The target was an HTH marR-type domain-containing protein from Actinomycetota.

Target sequence: MTEDELVAGWRDLLSRYHHTWCALDKALRDGHELGASEFEVLDHLAESPCDKPALRMQELGASVHLSQSALSRVVARMEAEGLVSRAMCATDRRGIYVELTEDGRKRHAEAIATHRSVLAAKLA

Starting minibinder sequence: QRDPFDEYIESAERNMGGRLRTARRLARRGNPERLRRFARDFRRYARRAEARLEEFLRESGVSPGGYERFAAAFRAIARRALRALDRLLRRLR

Predicted starting complex, target first:
Amino acid sequence: MTEDELVAGWRDLLSRYHHTWCALDKALRDGHELGASEFEVLDHLAESPCDKPALRMQELGASVHLSQSALSRVVARMEAEGLVSRAMCATDRRGIYVELTEDGRKRHAEAIATHRSVLAAKLA
Amino acid sequence: QRDPFDEYIESAERNMGGRLRTARRLARRGNPERLRRFARDFRRYARRAEARLEEFLRESGVSPGGYERFAAAFRAIARRALRALDRLLRRLR
């Protein structure tokens, strides 16, 4: 693969990512009052094991590909909306946990079909 | 270096304080069903946090007097927080 082909492939990937992300963000905001980052947080929390319904901020940041400072701002907005709650774990002092509230679980359930439909339209 | 049980209780108090701030915001938005759902999560958190403290105390082998002291301290902060939540919910009736 030539250097020019490598750069062109990279730019195509960036374009597809950007357009998909913008479509997700628009559809989720219009239909569910959620940003794309907020939905990713909900989606990963909903995948957590049923006996451990919370993720550490570090694990969550890695999963949604946000810096800890950016994630903290997203989580703070979601907490203010009652979609998630933060907790310090006394037995594990290394991290802050984020857990899904009943309303967060409800909002995720309502929005998941919209999210998956946009993915299918953009990536299929 | 603080006692780990005092740290646990302080952390739980901060977590309940944050939840009360959220509950107050939800109340101001005027959607009673969202506030009621959040209140259920709040009460669930308080119950889980108490159960985890009791487990922590048992595993640590504290004296019976120490056990009662820390459990009572937790119950005091939980009662204050839950009473504040109840007052907020009564204003919606």

All structures and binding effects described here were predicted by computation, and none was measured.

The first mutant carried L26F, which was predicted to strongly favor complex formation relative to the starting design. With leucine at this position in the binder's first helix, the model had found no reliable placement on the target. With phenylalanine it found one, and the ring lay against target E81 and G82, where a helix gives way to a loop. Glycine leaves the backbone exposed, and a flat ring probably covered that surface better than a branched leucine. The mutant became the working design.

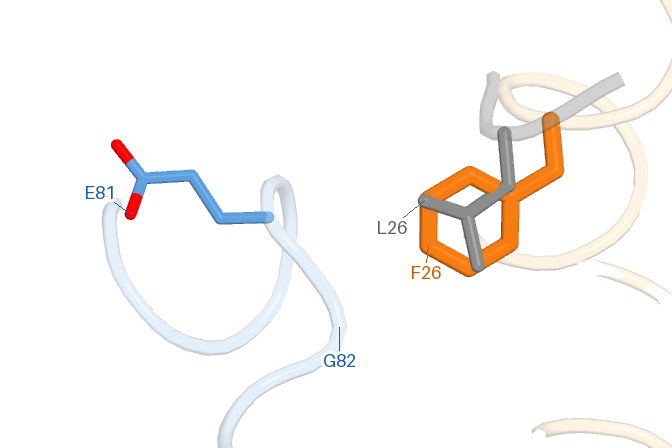
L26F beside target E81 and G82, with the old side chain in gray, the new one in orange and target residues in blue. In every panel, a dashed line is a polar contact in that particular model; the text counts only contacts that most of the models share.

Swapping in S11I+R37E was predicted to make a much weaker binder than the working design. S11, in the first helix, had only grazed target M88 and R93, whereas R37, in the second, had rested against E102 and formed a salt bridge with D103. The mutant could not be placed with confidence. A glutamate facing these acidic residues would turn attraction into repulsion, which was a plausible cause, although the mutations were not tested separately. Neither was kept.

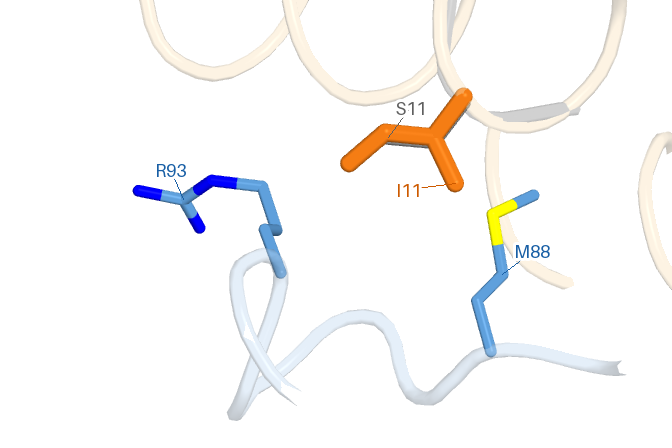
S11I, superimposed on the earlier design's pose, with target M88 and R93.

With R19Y, modelled binding deteriorated sharply relative to the working design. From the first helix, R19 had reached the target's strands, lying against S85, hydrogen bonding to the backbone of R86 and pairing with E99. The tyrosine mutant had no dependable binding geometry. Tyrosine can donate a hydrogen bond but lacks the positive charge and flexible reach that probably let arginine serve both partners. R19 was retained.

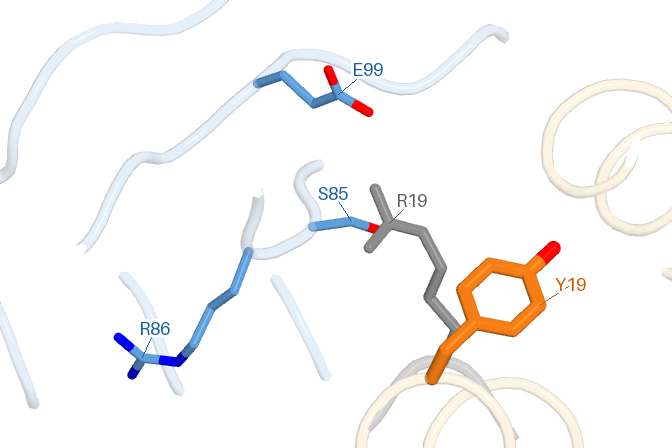
R19Y, overlaid on the earlier design's pose, with target S85, R86 and E99.

Relative to the working design, E7Y appeared in the model to leave complex formation essentially unaffected. E7, early in the first helix, had made no persistent contact. The tyrosine lay against target loop residue R93 and hydrogen bonded to its backbone. Binder P4 also met R93, while binder R52 lost its contact with A90. The added contacts thus brought no clear net benefit, and the mutation was not adopted.

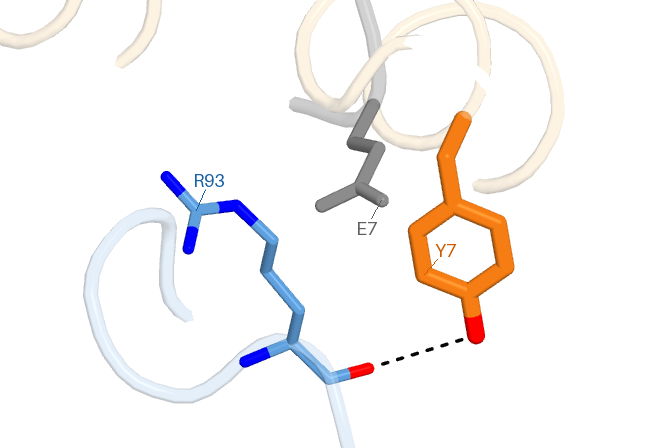
E7Y and target R93.

Introducing S11Q gave a binder predicted to be stronger than the working design. Where serine had only brushed target M88 and R93, glutamine settled against M88. Its greater length probably bridged a gap to the methionine, while its polar tip remained compatible with water. As with E7Y, binder P4 gained contact with R93 and binder R52 lost contact with A90, so those shifts were unlikely to explain the improvement by themselves. S11Q was added to the working design.

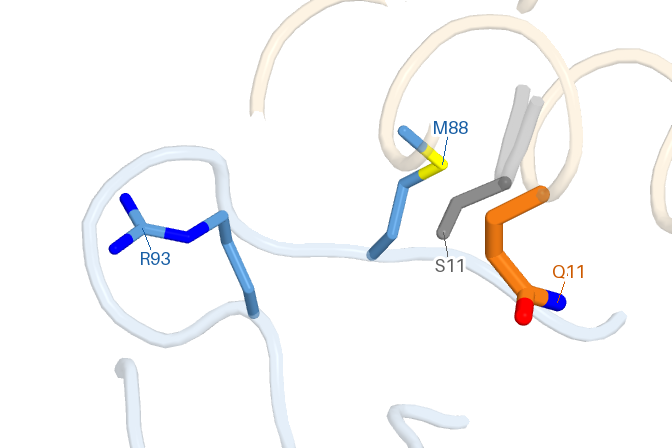
S11Q with target M88 and R93.

For R52D, computed binding improved over the working design. R52, in the second helix, had made only glancing contact with target C89 and A90. The shorter aspartate fitted against A90, and the contact between binder P4 and R93 disappeared. Removing a long, positive side chain near the loop carrying R93 may have eased both fit and charge balance, although this model showed no salt bridge from D52. The mutation was carried forward.

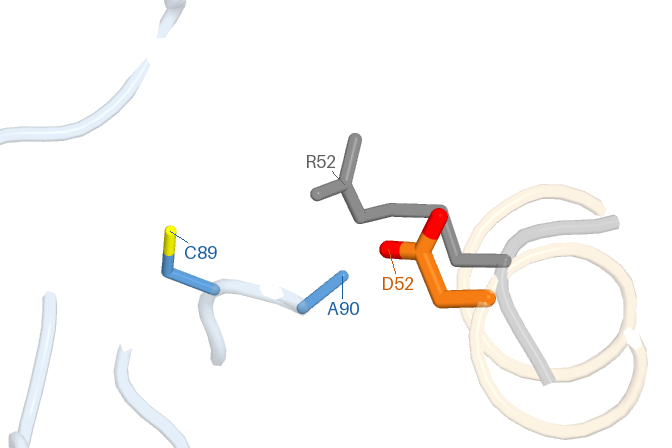
R52D with target C89 and A90.

Compared with the working design, R29Y+R34I was predicted to strongly disfavor complex formation. R29, in the first helix, had no consistent partner in that design. R34, in the second, had hydrogen bonded to the backbone of target E81 and formed a salt bridge with D103, despite lying near the like charge of R107. The double mutant lacked a credible docked arrangement. Isoleucine could supply neither polar interaction, which made R34I the likelier cause, but an effect of R29Y could not be excluded. Both were discarded.

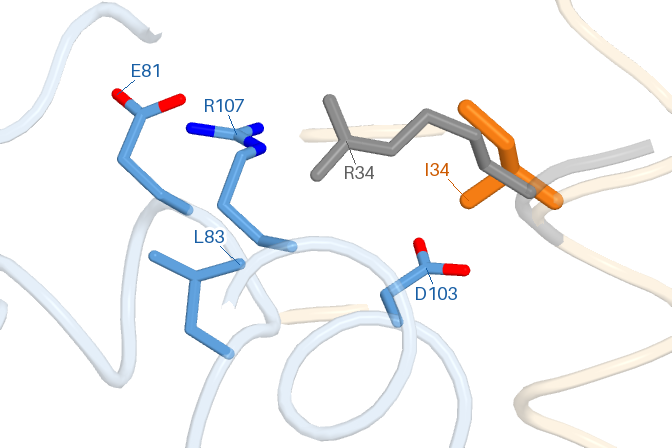
R34I, placed on the earlier design's pose, with target E81, L83, D103 and R107.

Substituting G18R+F56Y was predicted to yield a stronger binder than the working design. G18, in the first helix, had made no lasting contact, whereas arginine lay against target E79 and R86, at the price of approaching the positive charge of R86. In the second helix, Y56 rested against target R93 as F56 had done. Binder D52 now also met R93 and formed a salt bridge with it, while binder R19 lost contact with S85. The gain could have come from the added surface at position 18, the replacement of a helix-destabilizing glycine or the closer engagement of R93. Neither mutation could be credited alone, and both entered the working design.

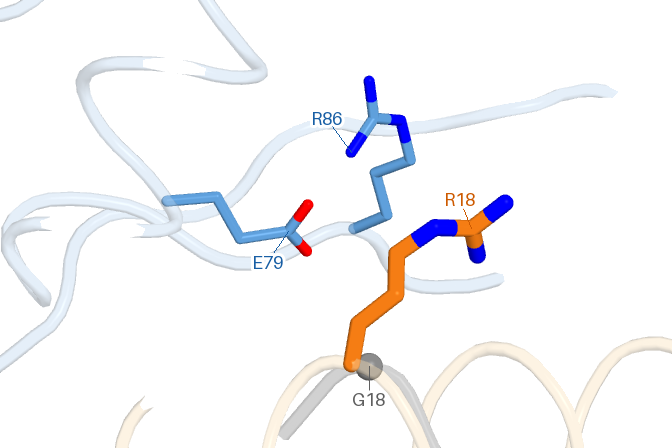
G18R with target E79 and R86.

With Y8W+R34Q, predicted binding fell far below that of the working design. Y8, in the first helix, had lain against target M88 and R93, and R34 had linked the E81 backbone to D103. No well-defined complex was obtained for the mutant. Glutamine can hydrogen bond but cannot form a salt bridge, and the larger tryptophan may have fitted poorly against the loop. Either change could have been responsible, and neither was retained.

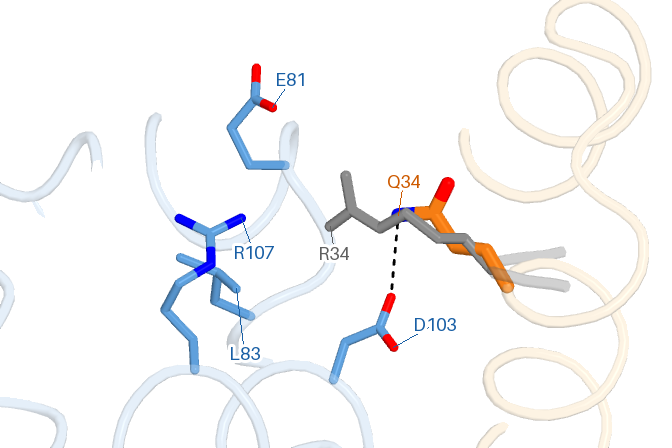
R34Q with target E81, L83, D103 and R107.

Against the working design, R37K seemed in the prediction to disfavor complex formation severely. R37 had extended along target E102 and K106 and paired with D103, all in one helix. Although lysine preserved the charge, the mutant had no reliable placement. This suggested that the site depended on arginine's longer reach or on its flat guanidinium group, which offers more surface and more hydrogen-bond donors than an amine. R37 stayed.

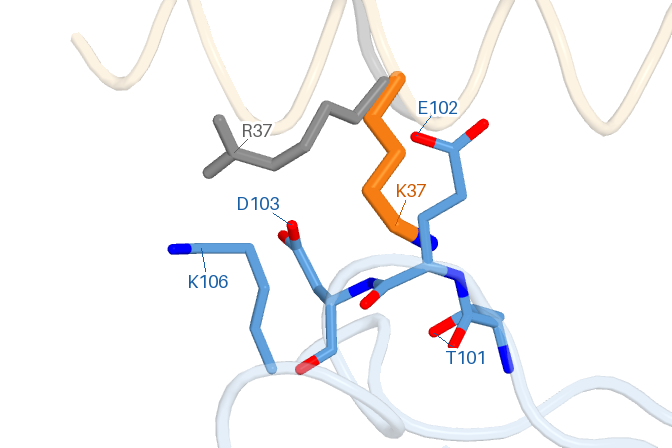
R37K, superimposed on the earlier design's pose, with target T101, E102, D103 and K106.

Swapping in A12Q was expected from the model to leave the binder weaker than the working design. A12, in the first helix, had made slight contact with target M88, and glutamine made fuller contact. Binder Y8 and Y56 also reached A90, and D52 hydrogen bonded to its backbone. However, binder N15 parted from R86, and D52 lost both its packing and its salt bridge with R93. The larger side chain may have shifted the binder against the loop, exchanging useful interactions for less valuable ones. The mutation was rejected.

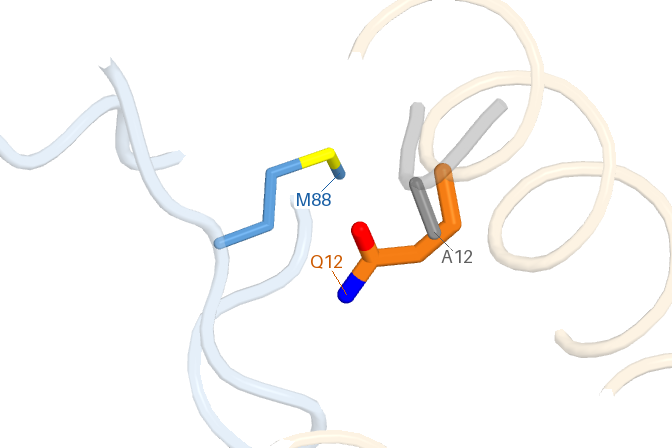
A12Q and target M88.

For R19E, computed binding deteriorated greatly relative to the working design. R19 had still been hydrogen bonded to the target's R86 backbone and paired with E99, and the mutant could not be docked with confidence. Glutamate would be expected to repel E99 and could not donate a hydrogen bond to a backbone carbonyl. Because neutral tyrosine had also fared badly, losing arginine's interactions probably mattered even without repulsion. The working design was unchanged.

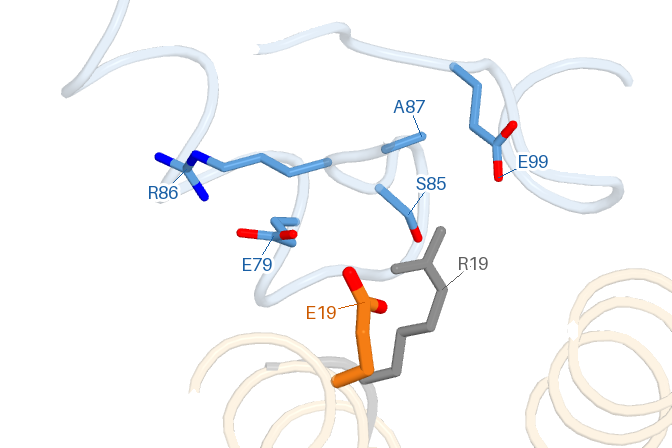
R19E, overlaid on the earlier design's pose, with target E79, S85, R86, A87 and E99.

Relative to the working design, E59F was predicted to disfavor complex formation by a wide margin. E59, in the second helix, had formed a salt bridge with target R93, whereas phenylalanine found no steady partner. Binder D52 also lost its packing and salt bridge with R93. New contacts, between binder Y8 and A90 and a hydrogen bond from binder Y56 to R93, evidently did not compensate. The result suggested that the acidic side chains together held R93 against the binder. E59 was kept.

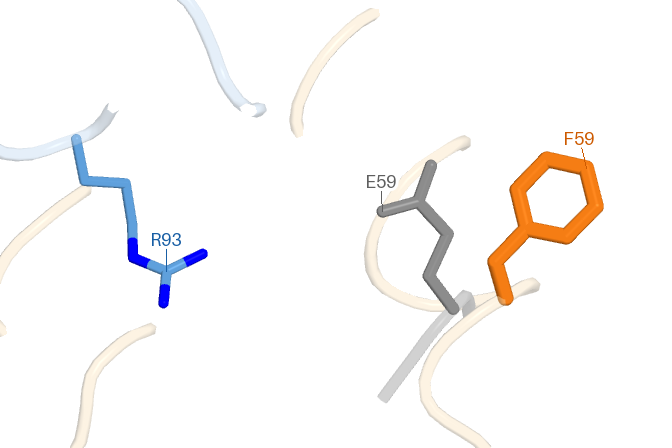
E59F and target R93.

Introducing F26W produced a binder predicted to be far weaker than the working design. F26 had covered target E81 and G82, and with tryptophan the model no longer settled on a trustworthy complex. Since leucine had also lacked one, the site appeared to select for shape as well as hydrophobicity. A single ring suited it, while the wider indole may have been too bulky to lie flat. F26 remained in place.

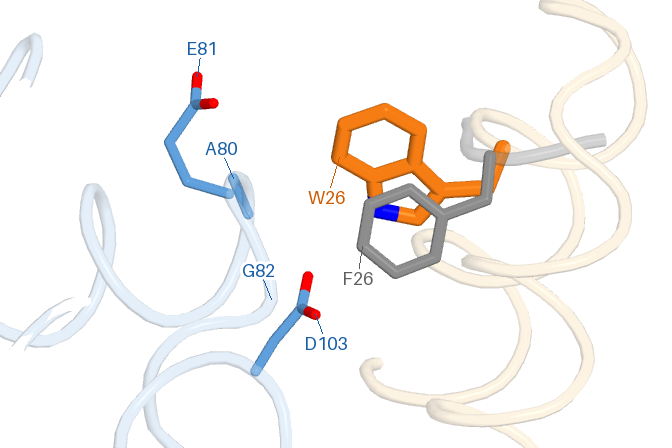
F26W with target A80, E81, G82 and D103.

With R19I, modelled binding was much poorer than in the working design. The mutant's position on the target was uncertain, and its short, nonpolar side chain could reproduce neither the hydrogen bond to the R86 backbone nor the salt bridge with E99. Hydrophobic surface was apparently no substitute for these interactions, and the mutation was dropped.

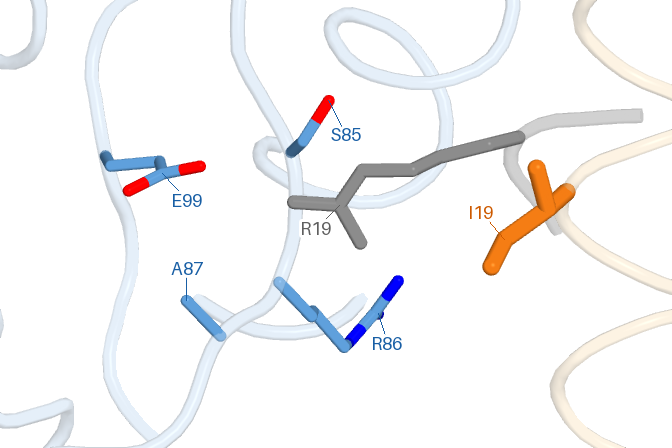
R19I, placed on the earlier design's pose, with target S85, R86, A87 and E99.

Compared with the working design, R19H was predicted to strongly disfavor complex formation. No convincing complex was modelled. Histidine can donate hydrogen bonds, but it is shorter than arginine and mostly uncharged at neutral pH, so it was unlikely to engage target E99 and the R86 backbone together. Arginine was again retained.

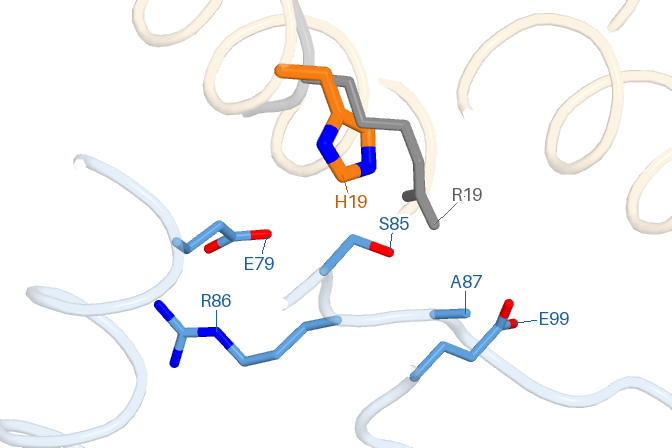
R19H with target E79, S85, R86, A87 and E99.

Substituting Y45F gave a binder predicted to be weaker than the working design. Y45, in the second helix, had rested on target strand residue A87, and phenylalanine touched both A87 and M88. Binder P4 and Q11 gained hydrogen bonds with R93, and Y8 reached A90. However, D52 and E59 lost their salt bridges with R93, and D52 no longer lay against it. That rearrangement may have accounted for the decline, but the contacts did not explain why removing the hydroxyl caused it. Y45 was kept.

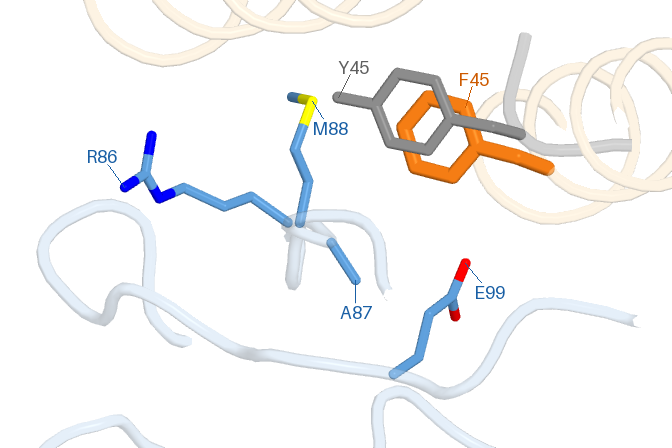
Y45F with target R86, A87, M88 and E99.

For R34L, predicted binding deteriorated sharply relative to the working design. Leucine could not replace the hydrogen bond to the target's E81 backbone or the salt bridge with D103, and the mutant had no reliable placement. This single mutation showed that replacing R34 could be enough to disrupt the modelled complex, consistent with the double mutants containing R34I and R34Q. Relief from the nearby charge of target R107 apparently did not offset the loss. The mutation was not adopted.

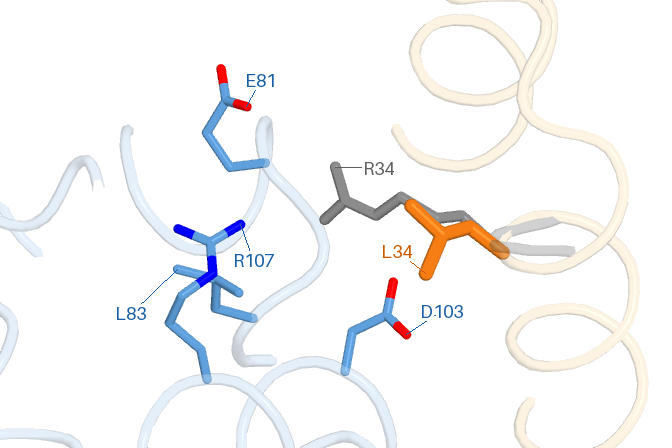
R34L, superimposed on the earlier design's pose, with target E81, L83, D103 and R107.

The best design overall was therefore S11Q+G18R+L26F+R52D+F56Y. It had a confidently modelled interface and was predicted to bind far better than the starting design.

Final sequence: QRDPFDEYIEQAERNMGRRLRTARRFARRGNPERLRRFARDFRRYARRAEADLEEYLRESGVSPGGYERFAAAFRAIARRALRALDRLLRRLR

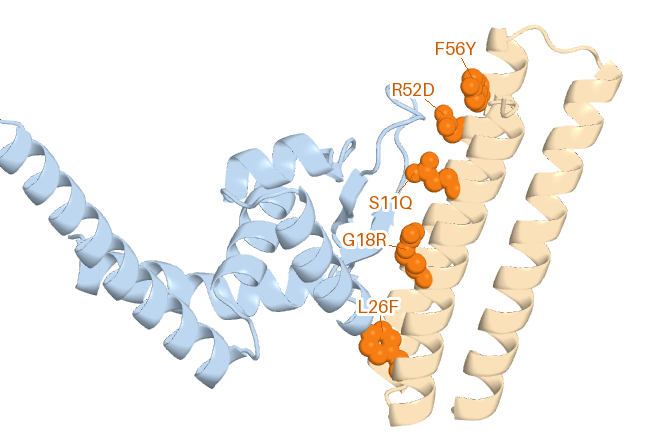
The whole final complex, with the target in pale blue, the binder in pale orange and side chains that differ from the start as orange spheres.

Taken together, the predictions favored a binder whose first two helices presented arginines to the target's acidic residues and a well-fitted ring to its exposed backbone. Binder R19 served E99 and the R86 backbone, R34 served D103 and the E81 backbone, and R37 served E102 and D103. No tested replacement at these positions was tolerated, including lysine at 37. Phenylalanine was preferred to both leucine and tryptophan at position 26, over target E81 and G82. Binder R25, R29, R40 and R48 formed further salt bridges with target glutamates in the final model, but none was tested alone.

At the target loop containing M88, A90 and R93, the predictions favored glutamine at binder position 11, a small residue at 12 and acidic side chains at 52 and 59, with Y45 on the adjoining strand. Y8 and Y56 also lay against this loop, and R18 and Y56 were supported only as a pair. The changes to avoid were removing or reversing the charges that faced E99, D103 and R93, enlarging positions 12 or 26, and gaining extra loop contacts at the expense of the salt bridges to R93.